# Designing a minibinder for a DUF1285 protein

The starting design is a 67-residue helical minibinder that lays helices 1 and 2 against a DUF1285 domain-containing protein from Oceanospirillales.

Target: MLNLESIGRELPPGQPFRRPPTERWQPEHCGDIDIRIDAQGQWFHEGLPIRRAGLLRLLASVLVREEGNYWLKTPVEKMRIQVDDAPFVVQELNRTDTGVAMVTNVGEVLALSSPWTLQEDPDGELRPWIALTDTLGARLSRNLFYHLSHEAVNQTPDASSGDILYWPAGGQQWPLGRL

Starting design: MIDEPDKELLEILLKIFEYLPNEKEFREFLFKYEDVFKEFGEDVIDLMKKHGFSDEDIEEVKKVIKR

The predicted pose of the binder on its target:
């Protein structure tokens, strides 16, 4: 599991989100596939966990949000899936000189130089939302969120500003939610 | 032998792979997902034949599976 501070220099620098160019594809067919991404970032196909890491990376690479739905998109079809909260979940995070470096549940390594926002999760709790694209985002994993919250409260006594708890990184304040 | 749910997911891979526009993107895709091709082995080759991939493309994938 991620240790918040001890591995920051060991993580590779973030990378841009990679193609394929799904926006160029205009599939003729729309359908559904029995795939669900739960709030913890676990993928299920026909109710069973998808455990094959390479396949998960591929499926995630063609995941799009269009017309208010989430789809797995190919050049010839797009298939609606179910996403309970966010399609991606950050499982590891370290401070960098300018912000944070993150690793998602599908192995993508990303960097942010500006703080994420807060958006309500399905339980109505105001929680971090990391924008990966204009339409796709990520949550922090539950364990990561609690680690950051614990650090913010215990190691930064004035971490709150109003009723929002903040976590400091890269010379900036990263909002975690309401106490 | 792969079961039907795994085959459905592998079909998604092939629908992307089949429509890559050039040799460079074909090789990059094969390299990026070589672990998937290796894991499914002959099952992916059988599906590629059904999808009408060229003999040249199939041979490139076979080389990756054997490495």
């Amino acid at each position: 599991m991620l240790n918040l501070e001890s591995i920051g220099r060991e993580l590779p620098p973030g990378q841009p989100f990679r193609r394929p160019p799904t926006e160029r594809w205009q599939p003729e067919h729309c359908g559904d596939i029995d795939i669900r991404i739960d709030a913890q970032g676990q993928w299920f196909h026909e109710g069973l966990p998808i455990r094959r890491a390479g396949l998960l990376r591929l499926l995630a690479s063609v995941l799009v949000r269009e017309e208010g739905n989430y789809w797995l998109k190919t050049p010839v079809e797009k298939m609606r899936i179910q996403v309970d909260d966010a399609p991606f979940v950050v499982q590891e995070l370290n401070r960098t000189d300018t912000g944070v470096a993150m690793v998602t549940n599908v192995g993508e390594v990303l960097a942010l130089s500006s703080p994420w926002t807060l958006q309500e999760d399905p339980d109505g709790e105001l929680r971090p939302w990391i924008a990966l694209t204009d339409t796709l985002g990520a949550r922090l994993s539950r364990n990561l969120f609690y680690h950051l919250s614990h650090e913010a409260v215990n190691q930064t006594p004035d971490a709150s500003s109003g009723d929002i708890l903040y976590w400091p990184a890269g010379g900036q304040q990263w909002p975690l939610g309401r106490l | 032998m792969i079961d039907e749910p795994d085959k459905e997911l592998l079909e998604i891979l092939l629908k992307i792979f089949e429509y890559l526009p050039n040799e460079k993107e074909f090789r990059e895709f094969l390299f990026k997902y070589e672990d998937v091709f290796k894991e499914f082995g002959e099952d992916v080759i059988d599906l590629m034949k059904k999808h009408g991939f060229s003999d040249e493309d199939i041979e490139e994938v076979k080389k990756v599976i054997k490495r």

Helix 1 runs from target H45 across a hydrophobic surface to the loop carrying target P75 and V76. Helix 2 lies beside it, facing target R52, R57 and L58.

All structures and effects here come from comparing computed models, and none is measured. Mutations are always in the binder, and each variant is built on and compared with the baseline, the best design so far.

## Beside target R57

Problem: Is E4K+K32E predicted to gain affinity?

Solution: Yes, predicted affinity improves, and this becomes the baseline. E32 keeps the backbone hydrogen bond to target R57 and adds a salt bridge, so charge complementarity is the likely reason. Position 4 has no stable contact before or after, though neither mutation is tested alone.

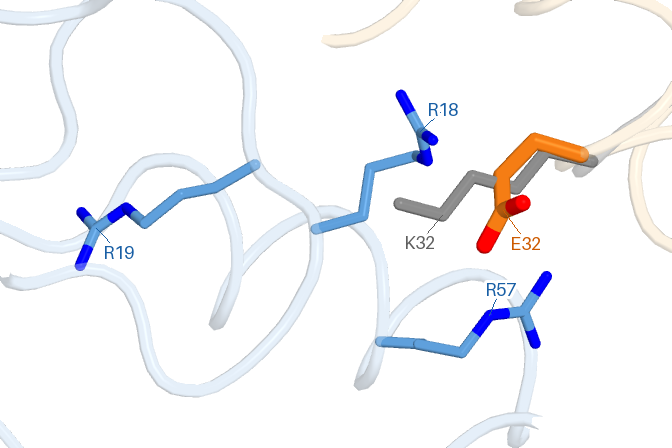
K32E near target R18, R19 and R57, with the old side chain gray, the new one orange and target residues blue. Here and below, any dashes link polar atoms that lie close in one sampled model; a bond that most other predictions lack is treated as absent in the text.

## The hydrophobic center

Problem: Does L9V+E39L bring stronger predicted binding than the baseline?

Solution: No, predicted binding weakens greatly, and no reliable pose emerges. Baseline L9 nestles among target H45, I50, L55 and L59, while E39 pairs with target R52. Valine is shorter and leucine uncharged, so either could be responsible.

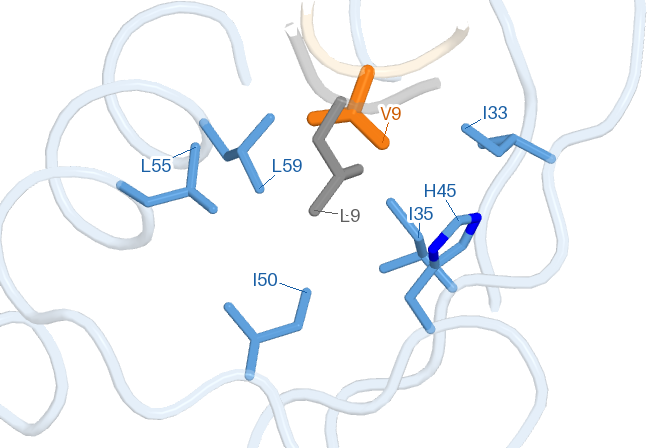
L9V with target H45, I50, L55 and L59.

Problem: Is I12Y+F40H expected to bind worse?

Solution: Yes, far worse, and its placement is uncertain. Baseline I12 touches target L59 and M79, and F40 rests on target R52 and L55. Tyrosine may crowd the first site, while histidine offers the second a more polar ring.

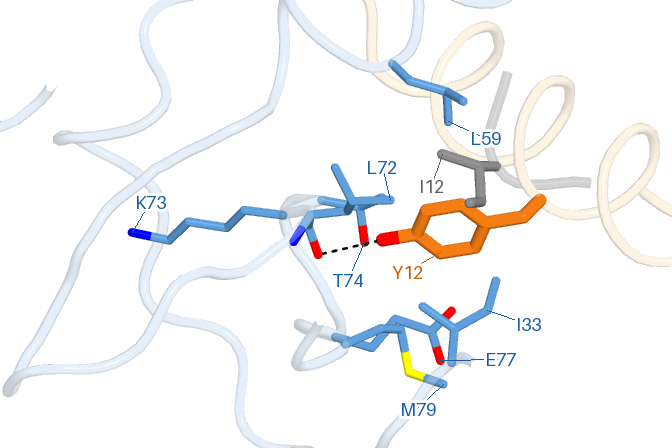
I12Y with target L59, T74 and M79.

Problem: Is E8F+I16Y a predicted improvement?

Solution: No, it is a large step backward, with no trustworthy pose. Baseline E8 hydrogen-bonds to target H45, which phenylalanine cannot do. I16 fits against target W25, V62 and T74, where tyrosine may be too bulky.

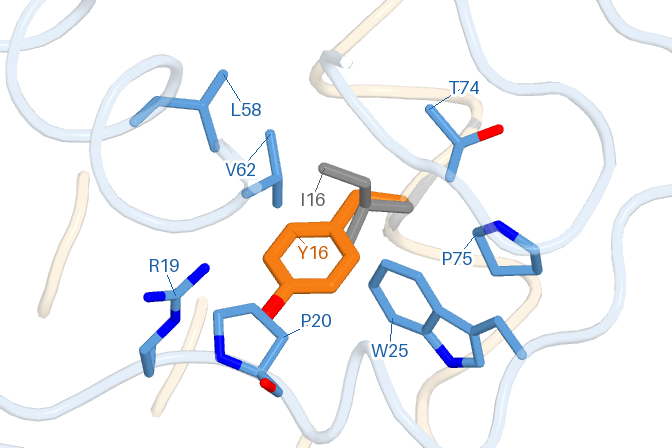
I16Y, overlaid on the earlier design's pose, with target W25, V62 and T74.

Problem: Does L9I+E18K raise predicted affinity?

Solution: Yes, predicted affinity rises, and both mutations carry forward. I9 keeps leucine's partners, target H45, I50, L55 and L59, while position 18 remains without a steady contact. Binder I12 loses target L59, so the contacts do not explain the gain.

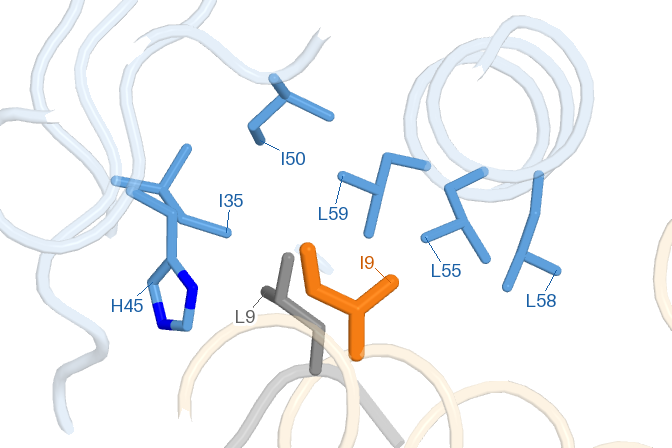
L9I with target H45, I50, L55 and L59.

## The rim at target R52 and H45

Problem: Does K24A+E39K strengthen modelled binding?

Solution: No, modelled binding is much weaker. Position 24 has no steady contact either way, but K39 replaces the salt bridge to target R52 with neighboring positive charges. Repulsion is the likely cost, despite a new bridge from binder E25 to target R24.

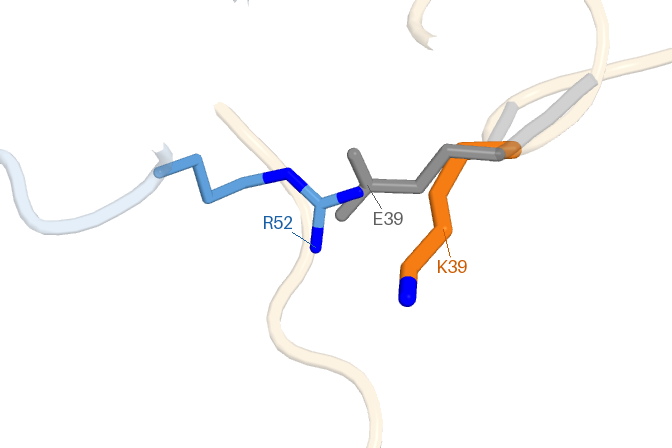
E39K beside target R52.

Problem: Is P5T+K50S predicted to bind worse?

Solution: No, better, and it becomes the baseline. Proline hydrogen-bonds to target H45 through its backbone, whereas threonine offers a hydroxyl and both packs and hydrogen-bonds there. Position 50 stays clear of the target. Binder E25 and E32 also gain salt bridges to target R24 and R18, respectively, so the benefit may be spread out.

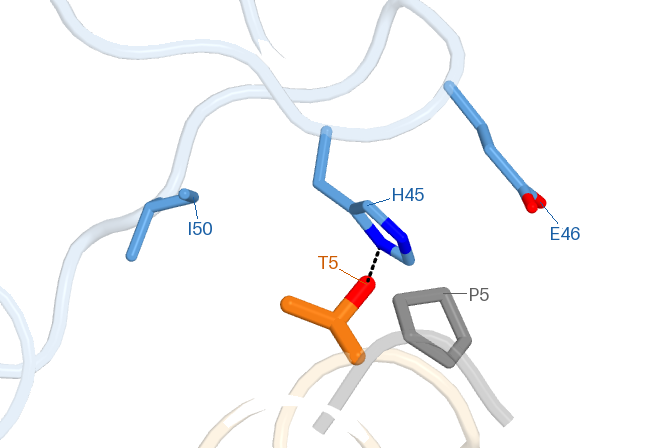
P5T with target H45, E46 and I50.

Problem: Does E8I+Y19M improve on the baseline in the prediction?

Solution: No, it is on par, and the baseline stays. I8 gives up the hydrogen bond to target H45 and only grazes target I33, but removes a like charge near target E46. M19 keeps target P75 and loses V76. Charge relief may offset these losses.

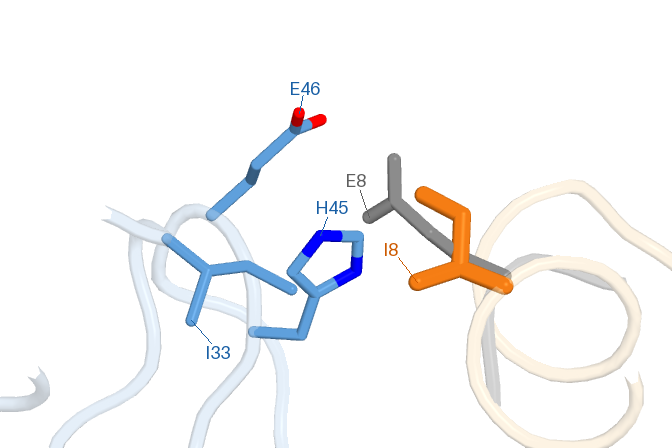
E8I with target I33, H45 and E46.

## Along both contact helices

Problem: Is F29V+F40M a predicted gain in affinity?

Solution: No, predicted affinity drops sharply. V29 loses phenylalanine's faint contact with target P20 and L58. M40 still touches target R52 but no longer L55, suggesting that a broad ring spans those residues better.

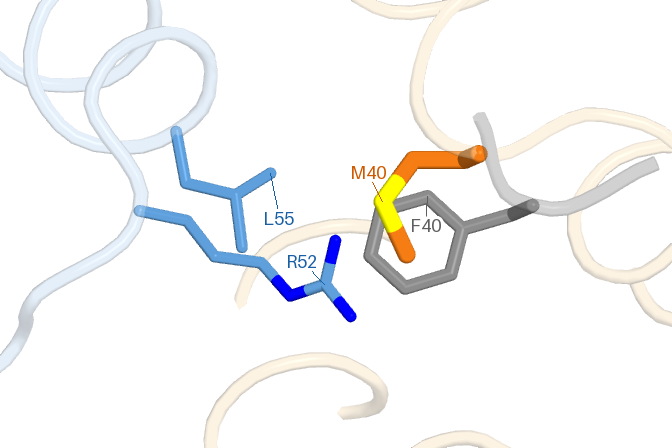
F40M with target R52 and L55.

Problem: Should K15R+E32G bind more strongly, according to the model?

Solution: No, modelled binding weakens greatly. R15 keeps the salt bridge to target E77 but loses lysine's packing on target T74 and V76. G32 forfeits the bridges to target R18 and R57, and glycine may also loosen the helix.

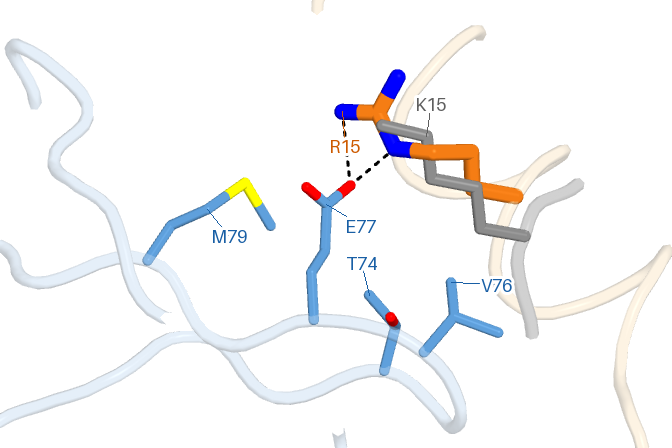
K15R with target T74, V76 and E77.

Problem: Is T5Y+E39M expected to bind worse?

Solution: Yes, far worse. Y5 extends its packing from target H45 to E46 and L48, but binder K4 loses a salt bridge it has by now formed with target E46. M39 touches target R52 without pairing with its charge. Added packing apparently cannot replace these ion pairs.

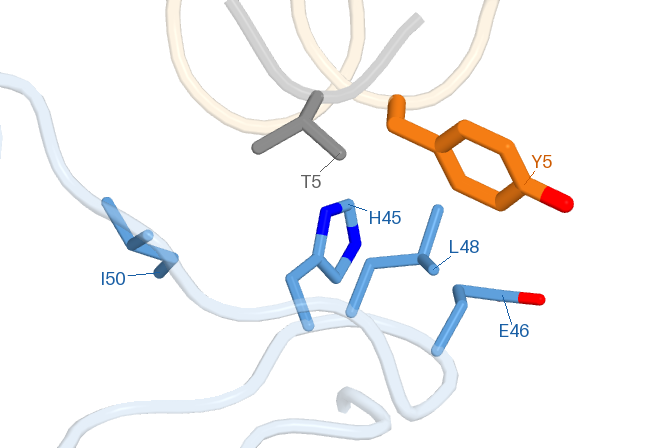
T5Y with target H45, E46 and L48.

Problem: Is L10Y+E32L a modelled improvement?

Solution: No, it is a major setback. Where leucine only brushes target L55, Y10 packs against it and hydrogen-bonds to target R52. L32 keeps the backbone hydrogen bond to target R57 but loses the bridges to target R18 and R57, which probably outweighs those gains.

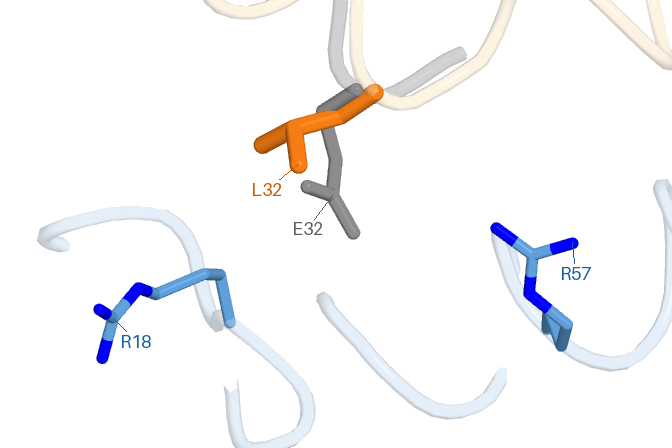
E32L with target R18 and R57.

Problem: Does E32Y+V36Y increase predicted affinity?

Solution: No, predicted affinity falls steeply. Y32 loses its salt bridges and scarcely reaches target R57. Y36 extends valine's contact with target G54 to L55 and L58, yet binder Y33 and D35 lose their contacts with target R57. The larger ring may push helix 2 away.

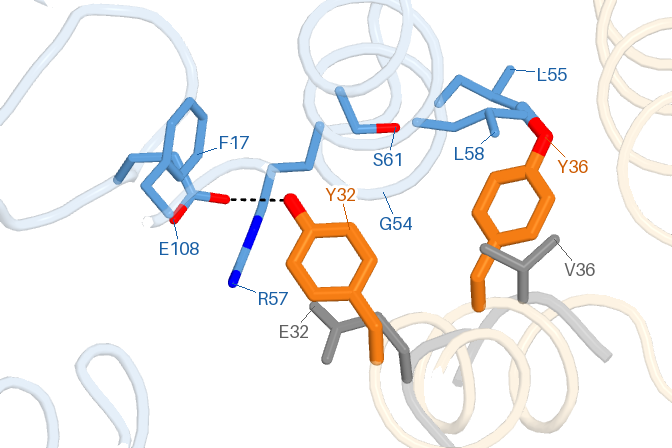
E32Y+V36Y with target G54, L55, R57 and L58.

## The target helix and its neighboring strand

Problem: Does L13M+D55E lead to stronger predicted binding?

Solution: Yes, stronger predicted binding results, giving a new baseline. M13 packs on target L58 as leucine does, and binder position 55 makes no steady contact either way. Binder F29 now packs on target L58 too, perhaps accommodated by flexible methionine, although E32 loses its bridge to target R18.

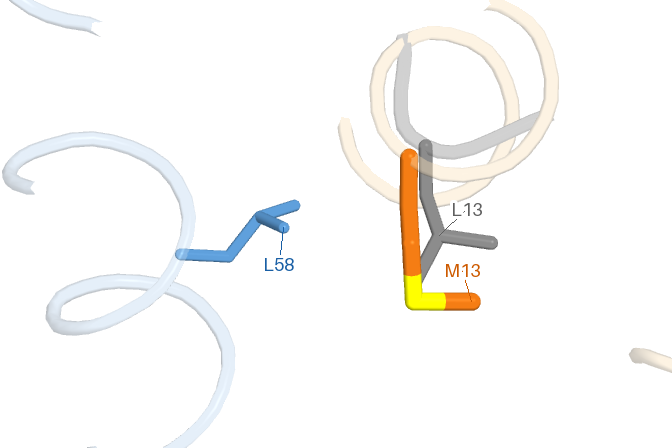
L13M beside target L58.

Problem: Is D6V+F40V going to bind worse in the model?

Solution: Yes, far worse. V6 preserves packing on target R52 and L55 but loses aspartate's salt bridge to R52. V40, apparently too short, reaches neither of phenylalanine's partners. Both losses affect the same patch, and their shares cannot be separated.

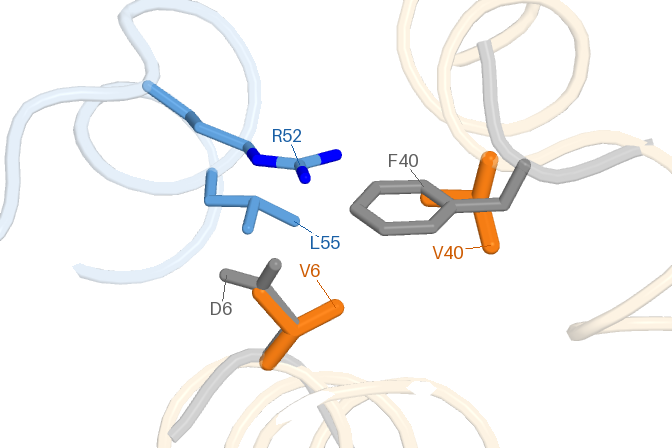
D6V+F40V with target R52 and L55.

Problem: Is T5N+E8F a predicted step forward?

Solution: No, it is a step backward. N5 keeps threonine's contacts with target H45. F8 packs on target I33 and H45 but loses the hydrogen bond, and binder K4 stops packing on target E46. Since E8I+Y19M loses that bond at no net cost, ring bulk or asparagine may matter more.

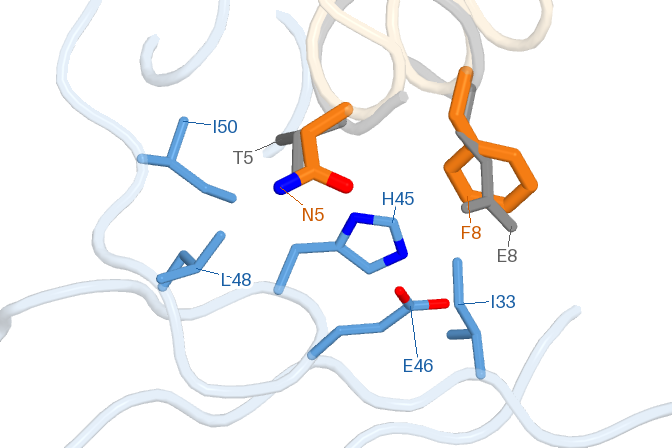
T5N+E8F with target I33, H45 and E46.

Problem: Is F31H+Y33L predicted to gain affinity?

Solution: No, it reduces predicted affinity. H31 loses phenylalanine's contact with target E5. L33 retains target L58 but lacks tyrosine's hydrogen bond to target S61 and its packing on R57. Binder E32 also loses its bridge to target R57, suggesting that tyrosine helps organize this patch.

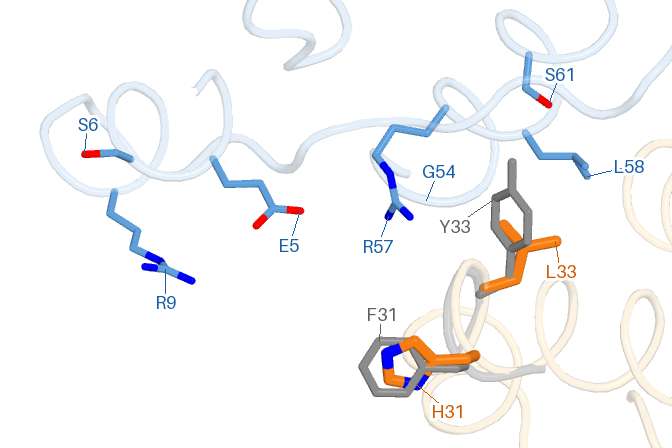
F31H+Y33L with target E5, R57, L58 and S61.

## What this target wants

The best design carries E4K+P5T+L9I+L13M+E18K+K32E+K50S+D55E. Its modelled interface is confident, and it is predicted to bind far better than the start.

Final design: MIDKTDKEILEIMLKIFKYLPNEKEFREFLFEYEDVFKEFGEDVIDLMKSHGFSEEDIEEVKKVIKR

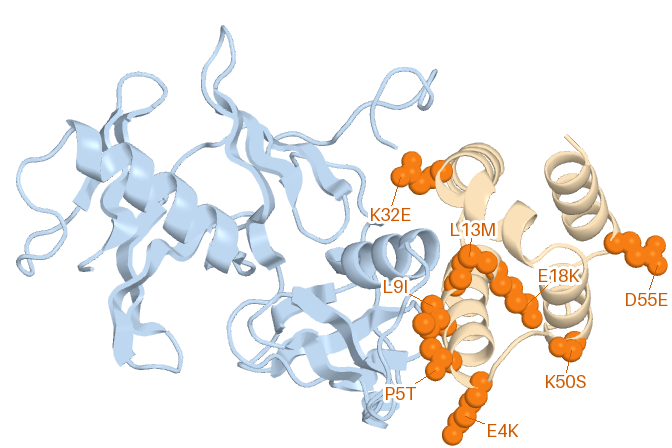
The whole final complex, with the target pale blue, the binder pale orange and side chains that differ from the start as orange spheres.

Because the mutations come in pairs, preferences at single positions are inferences. On helix 1, the predictions favor medium-sized hydrophobic side chains: I9 against target I50, L55 and L59, I12 against target M79, M13 against target L58, and I16 against target W25, V62 and T74. Around these, binder T5 hydrogen-bonds to target H45, while K4 and K15 pair with target E46 and E77.

They also favor acids facing the target's arginines: binder D6 and E39 at target R52, and binder E32 and D35 at target R57. On helix 2, they favor aromatic F40 over target R52 and L55, Y33 reaching target S61, and compact V36 against target G54.

The changes to avoid are removing or reversing the charge at binder positions 6, 32 and 39, replacing F40 with something smaller, and introducing bulky rings at 12, 16 or 36. Extra packing does not rescue any variant here that gives up one of those acids.